Target, a DUF4440 domain-containing protein from the Terrabacteria group: MMTPIEFLHEYEQRTNTHRFEEVAPLIADTAVYWFNDGSFQGIEAIKQAFEKTWALIQDEQYTIENVQWLVEDQQSAVCIYLFRWQGNVEGQLMQGMGRGTSILKKVDGQWKVIHEHLSSLPQ

Starting minibinder: SGRTPASEGGRRRLIAALERRLREVKPPETKPFLRILINKARKVDMPGEDFAEAQRRVEAAPLDRLFDSLFDVLWFIMQKAKAFREAQEGAQ

Structure prediction before any mutation:
Amino acid sequence: MMTPIEFLHEYEQRTNTHRFEEVAPLIADTAVYWFNDGSFQGIEAIKQAFEKTWALIQDEQYTIENVQWLVEDQQSAVCIYLFRWQGNVEGQLMQGMGRGTSILKKVDGQWKVIHEHLSSLPQ
Amino acid sequence: SGRTPASEGGRRRLIAALERRLREVKPPETKPFLRILINKARKVDMPGEDFAEAQRRVEAAPLDRLFDSLFDVLWFIMQKAKAFREAQEGAQ
């Protein structure tokens, strides 16, 4: 059985394929994602948000760091972390970082993201 | 065709709006991104109305969310330029 940290690593790896069909099985159909540019509810809206990001940032590499588990039990898990990205934006190498919160829940025996919140670092 | 007096006026005003934001932004990652957008605005072809909408979004963007708002502006420009190219190719 996959642990929450193993799930999070798999999610990170699949995100870096830049193919939403690889990530979608790890996201609950009714998940809610909060990014700085909007709120995305449900798998179709979340797909659009991921694909927009990959279209804007070519060859994006996304990394989750410094994971802290605030809740970790058999059916649910909540973590906070730092994230980093780098990639090409209009031919220029750029990078950024921020903070994330992920809420995981077992749905039909499988871990799924039910909520993700990514925000900028405080100034 | 691709460049008209209306679109060139819109291009110029969009670039001016981006340059104004460049002067007010703090140094880290946002300044390089504004320079990317200025370069994109110089090269892209789209109708004057789309330049005007991009300008409105640049001017309306909150300073504390400017970096994220600029990604939305880049996305808008990419989508409108693509649609414009496709319309011109279909009209040949």
């Amino acid at each position: 059985m996959m642990t929450p940290i193993e799930f999070l690593h798999e999610y990170e790896q699949r995100t870096n394929t830049h193919r939403f069909e690889e990530v979608a099985p790890l996201i609950a159909d009714t998940a809610v994602y909060w990014f700085n540019d909007g709120s995305f509810q449900g798998i179709e809206a979340i797909k659009q948000a991921f694909e927009k990001t990959w279209a804007l940032i070519q060859d994006e590499q996304y990394t989750i760091e410094n994971v802290q588990w605030l809740v970790e039990d058999q059916q649910s898990a909540v973590c906070i972390y730092l994230f980093r990205w780098q990639g090409n934006v209009e031919g220029q190498l750029m990078q950024g970082m921020g903070r994330g919160t992920s809420i995981l829940k077992k749905v039909d025996g499988q871990w799924k993201v039910i909520h993700e919140h990514l925000s900028s670092l405080p100034q | 065709s691709g460049r008209t007096p209306a679109s060139e006026g819109g291009r110029r005003r969009l670039i001016a709006a981006l340059e104004r934001r460049l002067r007010e932004v703090k140094p880290p990652e946002t300044k390089p991104f504004l320079r990317i957008l200025i370069n994109k605005a110089r090269k892209v072809d789209m109708p004057g109305e789309d330049f005007a909408e991009a300008q409105r979004r640049v001017e309306a963007a909150p300073l504390d969310r400017l970096f994220d708002s600029l990604f939305d502006v880049l996305w808008f420009i990419m989508q409108k330029a693509k649609a414009f190219r496709e319309a011109q190719e279909g009209a040949q």

All structures and effects on binding below are computed predictions, not measurements.

## Variant 1

If p.Ile36Leu + p.Asp72Trp is applied to the binder, predicted binding goes down. On binder helix 2, Leu36 keeps isoleucine's contacts with target Val89, Glu90 and Gln92 but misses Met94. On helix 4, Trp72 removes a like-charge pairing with target Asp37 but gives up the salt bridge to target Lys52. Either loss could matter. The starting design remains the incumbent.

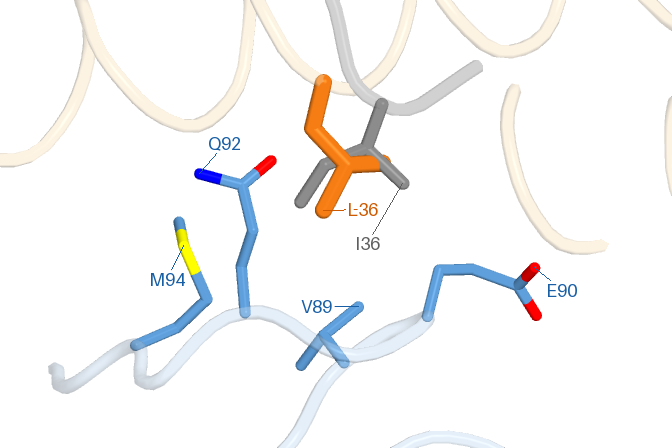
Close-up of p.Ile36Leu, with the old side chain gray, the new one orange, and target Val89, Glu90, Gln92 and Met94 blue. Here and below, any dashes link polar atoms that lie close in one sampled model; the text follows the consensus of the predictions, so the two can differ.

## Variant 2

The binder is modified through p.Asp68Thr + p.Trp75Asp, and its predicted affinity falls sharply. In the incumbent's helix 4, Asp68 hydrogen-bonds to target Asn36, and Trp75 lies against target Lys52, Ala55 and Leu56. The variant cannot be placed reliably. A small acid plausibly suits that largely nonpolar patch poorly, though Thr68 may share the cost.

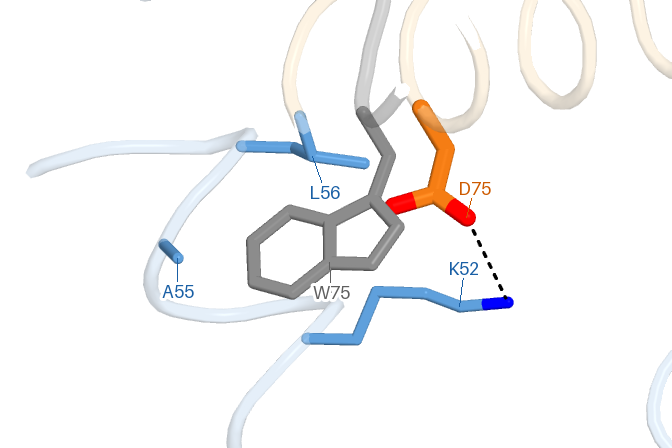
p.Trp75Asp beside target Lys52, Ala55 and Leu56.

## Variant 3

In the binder, p.Phe67Ile + p.Phe71Tyr is expected to lower affinity greatly. Both rings belong to helix 4: Phe67 meets target Trp85 and Met94, while Phe71 sits among target Leu56, Ile57, Trp85 and Val89. No dependable complex emerges. This hydrophobic surface may tolerate a lost ring or an added hydroxyl badly.

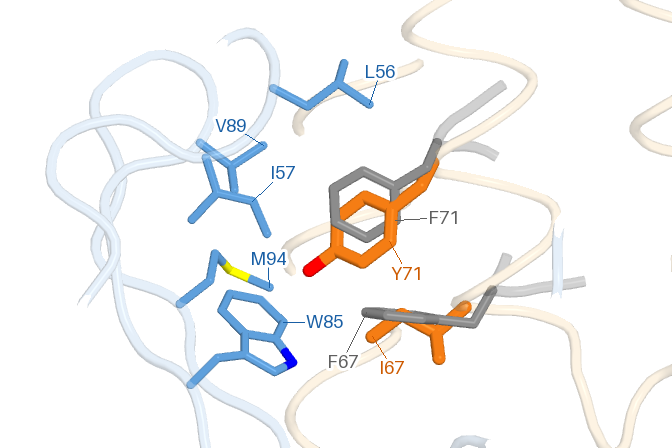
p.Phe67Ile + p.Phe71Tyr with target Leu56, Ile57, Trp85, Val89 and Met94.

## Variant 4

The p.Leu74Phe variant is modelled as a worse binder than the incumbent. Leu74, on binder helix 4, rests on target Leu56 and Glu90. Phenylalanine also reaches target Val89, but binder Phe71 loses target Trp85 and Val89, suggesting that the larger ring crowds its neighbor.

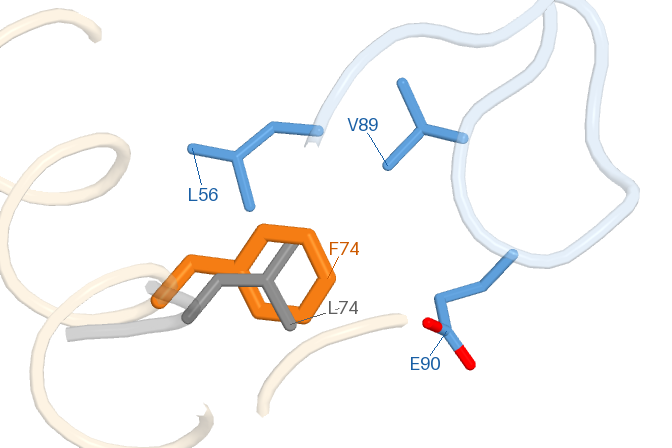
p.Leu74Phe beside target Leu56, Val89 and Glu90.

## Variant 5

Under p.Phe33Met + p.Gly90Ala, computed affinity moves upward. On binder helix 2, Phe33 touches target Val89 and Met94, whereas Met33 keeps only Met94. Binder position 90, on helix 4, has no stable target contact either way. Flexible methionine may fit more easily, or alanine may steady the helix; the contacts do not decide. Both mutations carry forward.

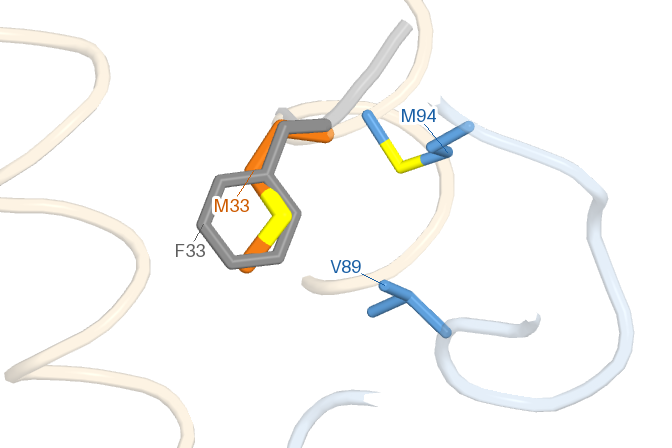
p.Phe33Met beside target Val89 and Met94.

## Variant 6

Status of p.Arg65Met + p.Phe71Ile: predicted affinity diminished versus the incumbent. Binder loop residue Arg65 hydrogen-bonds to the backbone of target Asn36, a residue Met65 only brushes. Binder Ile71 grazes target Leu56 and loses Ile57, Trp85 and Val89. Hydrophobicity without the ring's reach seems insufficient, although the lost hydrogen bond may contribute.

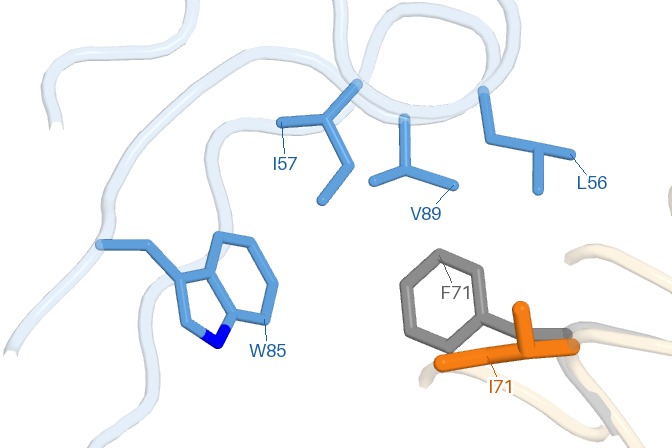
p.Phe71Ile with target Leu56, Ile57, Trp85 and Val89.

## Variant 7

If p.Asp68Glu is applied, predicted binding stays about flat. The incumbent's Asp68 hydrogen-bonds to target Asn36 and Ser120, and the longer glutamate keeps only the Ser120 bond. A carboxylate that reaches this serine appears adequate. The incumbent retains aspartate.

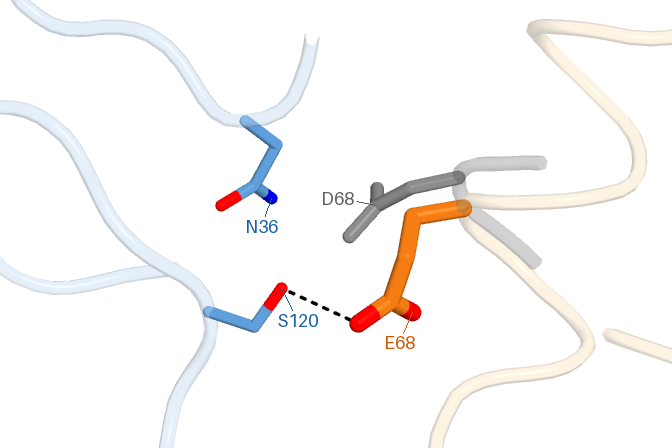
p.Asp68Glu beside target Asn36 and Ser120.

## Variant 8

The binder is altered through p.Trp75Tyr, and its modelled affinity falls. Tyrosine still lies against target Lys52 and Leu56 but no longer reaches Ala55. The broader indole of tryptophan probably covers this target helix more fully.

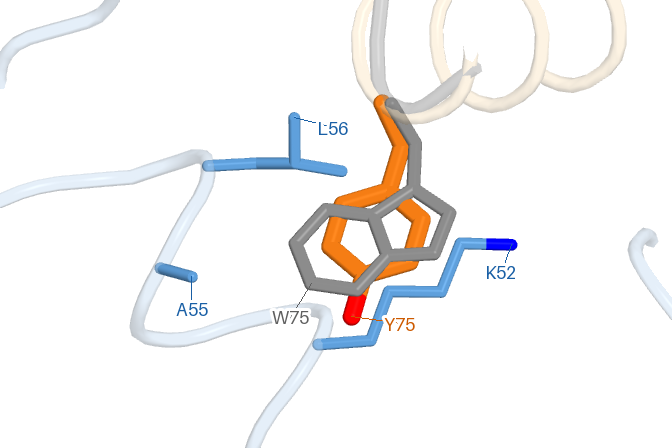
p.Trp75Tyr with target Lys52, Ala55 and Leu56.

## Variant 9

In the binder, p.Glu29Gln + p.Asp64Ser is expected to raise affinity. On helix 2, Glu29 skims target Met94, and Gln29 skims Gln95 as well. In the binder loop, Ser64 drops aspartate's faint contact with target Gln123. Removing negative charge at the interface rim may help, but such light contacts explain little. This variant becomes the incumbent.

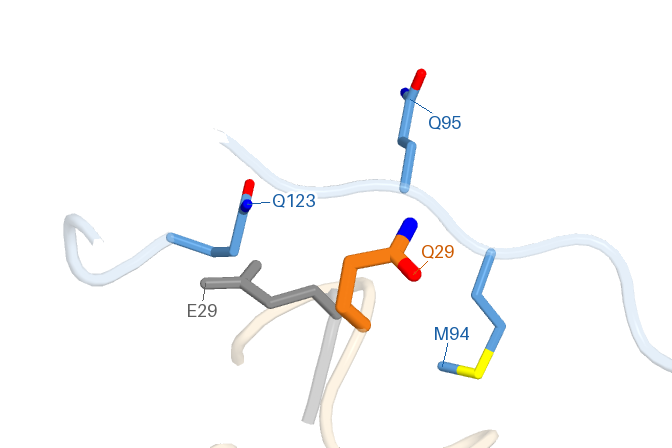
p.Glu29Gln with target Met94, Gln95 and Gln123.

## Variant 10

The p.Val25Ala + p.Met33Phe variant is predicted to be a far worse binder than the incumbent. Binder loop position 25 has no lasting target contact before or after. Phe33 touches target Val89 and Met94, as the incumbent's Met33 now does. The contacts do not explain the drop. It fits a preference for methionine, but Val25 could also support the binder's fold.

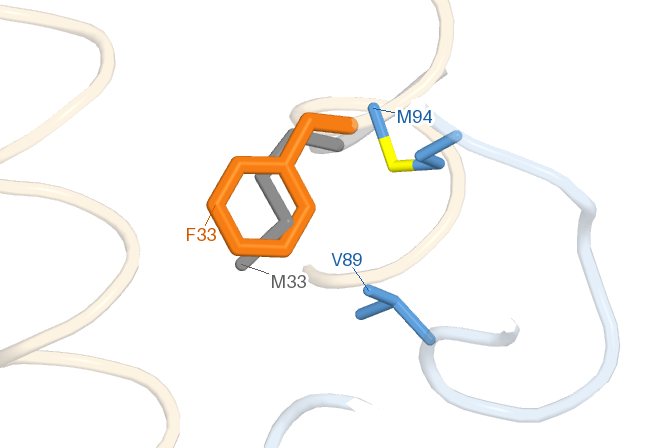
p.Met33Phe beside target Val89 and Met94.

## Variant 11

Under p.Arg65Met + p.Phe71Ser, computed affinity moves steeply downward. Binder Met65 sits more firmly against target Asn36 than arginine does, but Ser71 keeps only a glancing contact with target Leu56. Binder Met33 also loses target Met94, and binder Asp68 its bond to target Ser120. Vacating the hydrophobic patch probably loosens the wider interface.

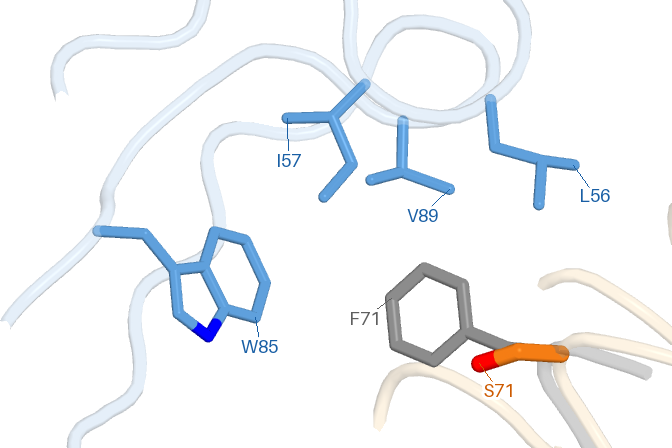
p.Phe71Ser with target Leu56, Ile57, Trp85 and Val89.

## Variant 12

Status of p.Phe71Lys + p.Trp75Val: predicted affinity greatly diminished. No trustworthy bound arrangement is found. Lysine would bring charge into the hydrophobic patch around target Trp85, and valine is likely too small to span target Lys52, Ala55 and Leu56 as tryptophan does. Their effects cannot be separated.

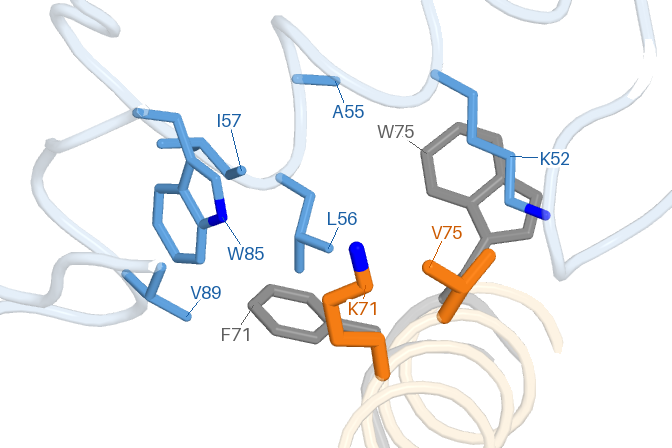
p.Phe71Lys + p.Trp75Val with target Lys52, Ala55, Leu56, Ile57, Trp85 and Val89.

## Variant 13

If p.Leu74Phe is applied to the present incumbent, predicted binding again goes down. The ring contacts target Leu56 and Glu90, just as leucine does. However, packing is lost between binder Lys40 and target Glu90, and between binder Trp75 and target Ala55. Extra bulk seems to disturb neighbors, despite new backbone hydrogen bonds linking binder Ser64 and Asp68 to target Gln123.

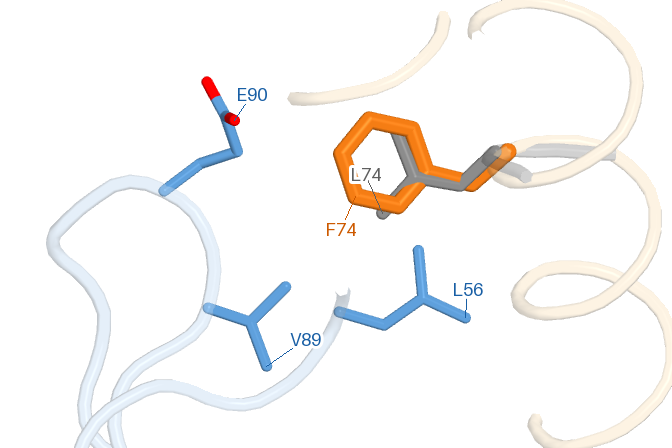
p.Leu74Phe with target Leu56, Val89 and Glu90.

## Variant 14

The binder is changed through p.Arg65Met + p.Asp68Gly, and its expected affinity falls sharply. Neither new residue holds a target contact. Binder Arg65 only brushes target Asn36 in the incumbent, so losing the hydrogen bonds from Asp68 to target Asn36 and Ser120 is plausibly costly. Glycine may also weaken helix 4.

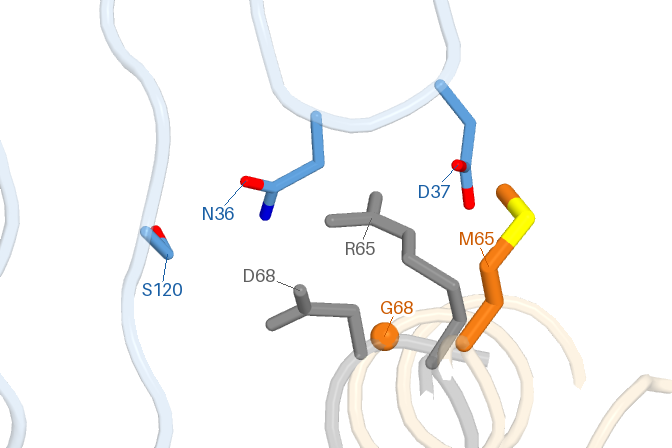
p.Arg65Met + p.Asp68Gly with target Asn36, Asp37 and Ser120.

## Variant 15

In the binder, p.Pro32Tyr + p.Leu74Val is expected to lower affinity substantially. On helix 2, Pro32 lightly touches target Gln92 and Met94, while Tyr32 settles against Gln92. Binder Val74 keeps target Leu56 but loses Glu90. Valine may be too short or tyrosine awkward, and new contacts from binder Pro27 and Gln29 to target Gln123 do not compensate.

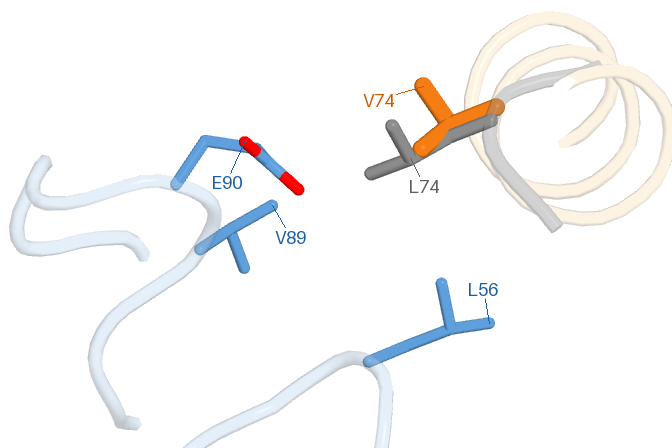
p.Leu74Val beside target Leu56, Val89 and Glu90.

## Variant 16

The p.Ile36Tyr variant is modelled as a much worse binder than the incumbent. Binder Ile36 nestles against target Val89, Glu90 and Gln92, whereas with tyrosine the binder's placement is uncertain. The site probably lacks room for a long aromatic side chain.

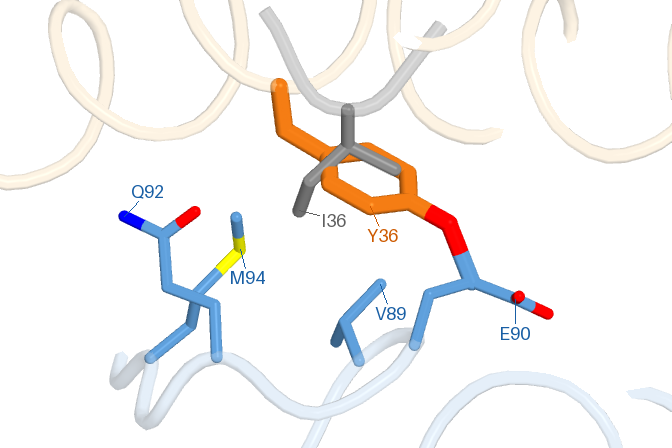
p.Ile36Tyr with target Val89, Glu90, Gln92 and Met94.

## Variant 17

Under p.Gln29Leu, predicted affinity moves far downward. Both side chains only skim target Met94 and Gln95, but with leucine, binder Met33 loses its packing against target Met94. This rim position may need a polar amide, though its own contacts do not explain so large an effect.

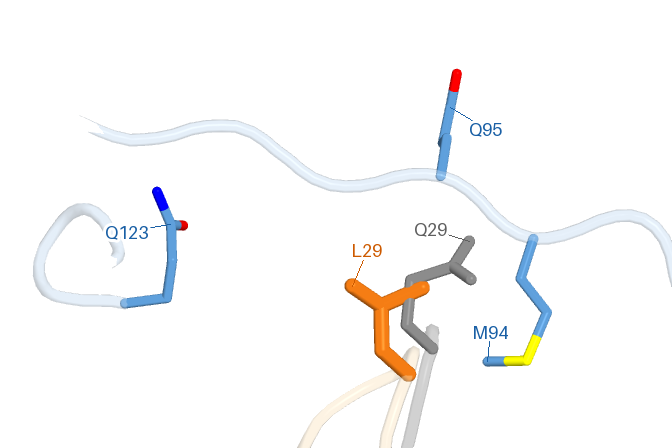
p.Gln29Leu with target Met94, Gln95 and Gln123.

## Variant 18

Status of p.Lys43Arg: predicted affinity roughly retained. Neither side chain at this binder helix 2 position engages the target consistently, and the charge is conserved, which likely accounts for the indifference. The incumbent keeps lysine.

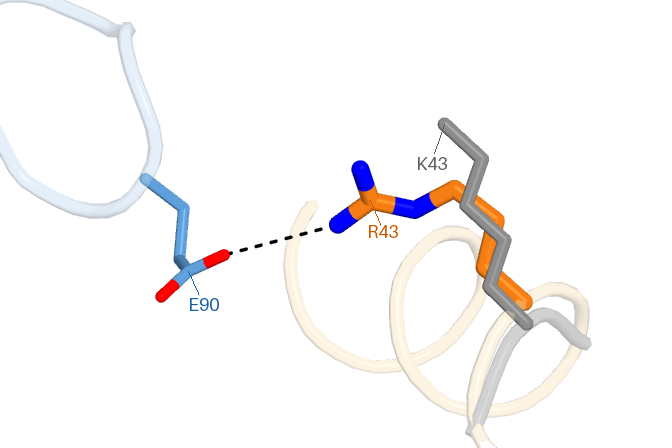
p.Lys43Arg with target Glu90.

## Variant 19

If p.Pro32Lys is applied, predicted binding goes up. Where proline only grazes target Gln92 and Met94, lysine hydrogen-bonds to the backbone of target Leu93 and lies against Met94. Binder Pro27 also gains contact with target Gln123. A long aliphatic stem with a polar tip appears well matched to this target strand. The mutation is kept.

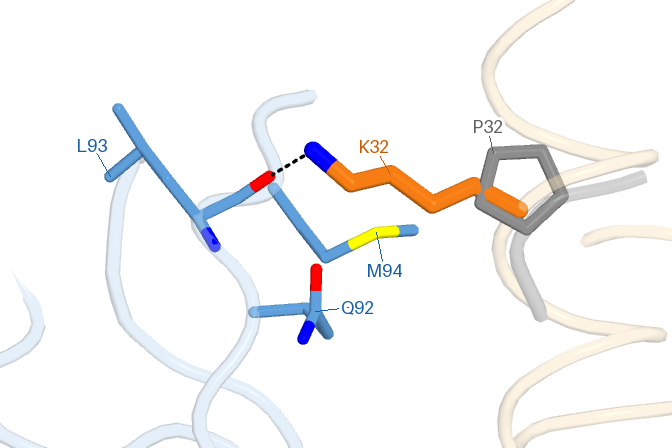
p.Pro32Lys beside target Gln92, Leu93 and Met94.

## Final design

Variant 19 is the best overall and is predicted to bind far better than the start. It carries p.Glu29Gln + p.Pro32Lys + p.Phe33Met + p.Asp64Ser + p.Gly90Ala.

Final sequence: SGRTPASEGGRRRLIAALERRLREVKPPQTKKMLRILINKARKVDMPGEDFAEAQRRVEAAPLSRLFDSLFDVLWFIMQKAKAFREAQEAAQ

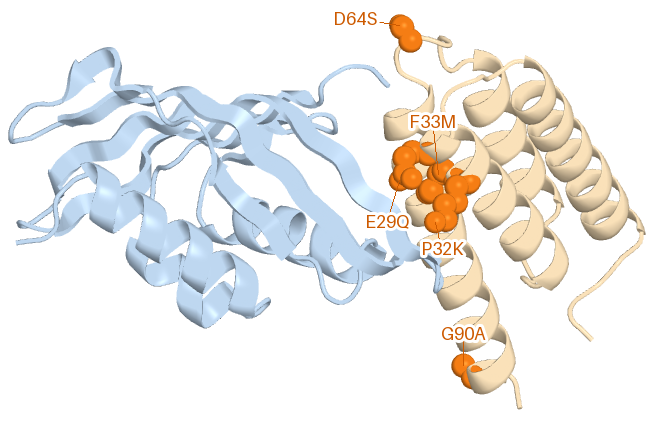
The final complex, with the target pale blue, the binder pale orange, and side chains that differ from the start as orange spheres.

## What the target wants

On binder helix 4, the predictions favor a closely fitted hydrophobic face: Phe67 and Phe71 around target Trp85, a broad Trp75 over target Lys52, Ala55 and Leu56, and a medium-sized Leu74. Polar contacts flank it, with an acid at binder position 68 reaching target Ser120. The final model also retains salt bridges from binder Asp72 to target Lys52 and from binder Lys40 to target Glu90, neither tested alone.

On binder helix 2, they favor compact Ile36 and probably Met33 against target Val89 and Met94. Binder Gln29 and Lys32 supply polar groups and, in the final model, hydrogen-bond to the backbone of target Gln95 and Leu93, respectively.

The predictions disfavor aromatic bulk at binder positions 36 and 74, a smaller ring at 75 and leucine at 29. On evidence from paired mutations, they also disfavor replacing Phe71 or removing the acid at 68.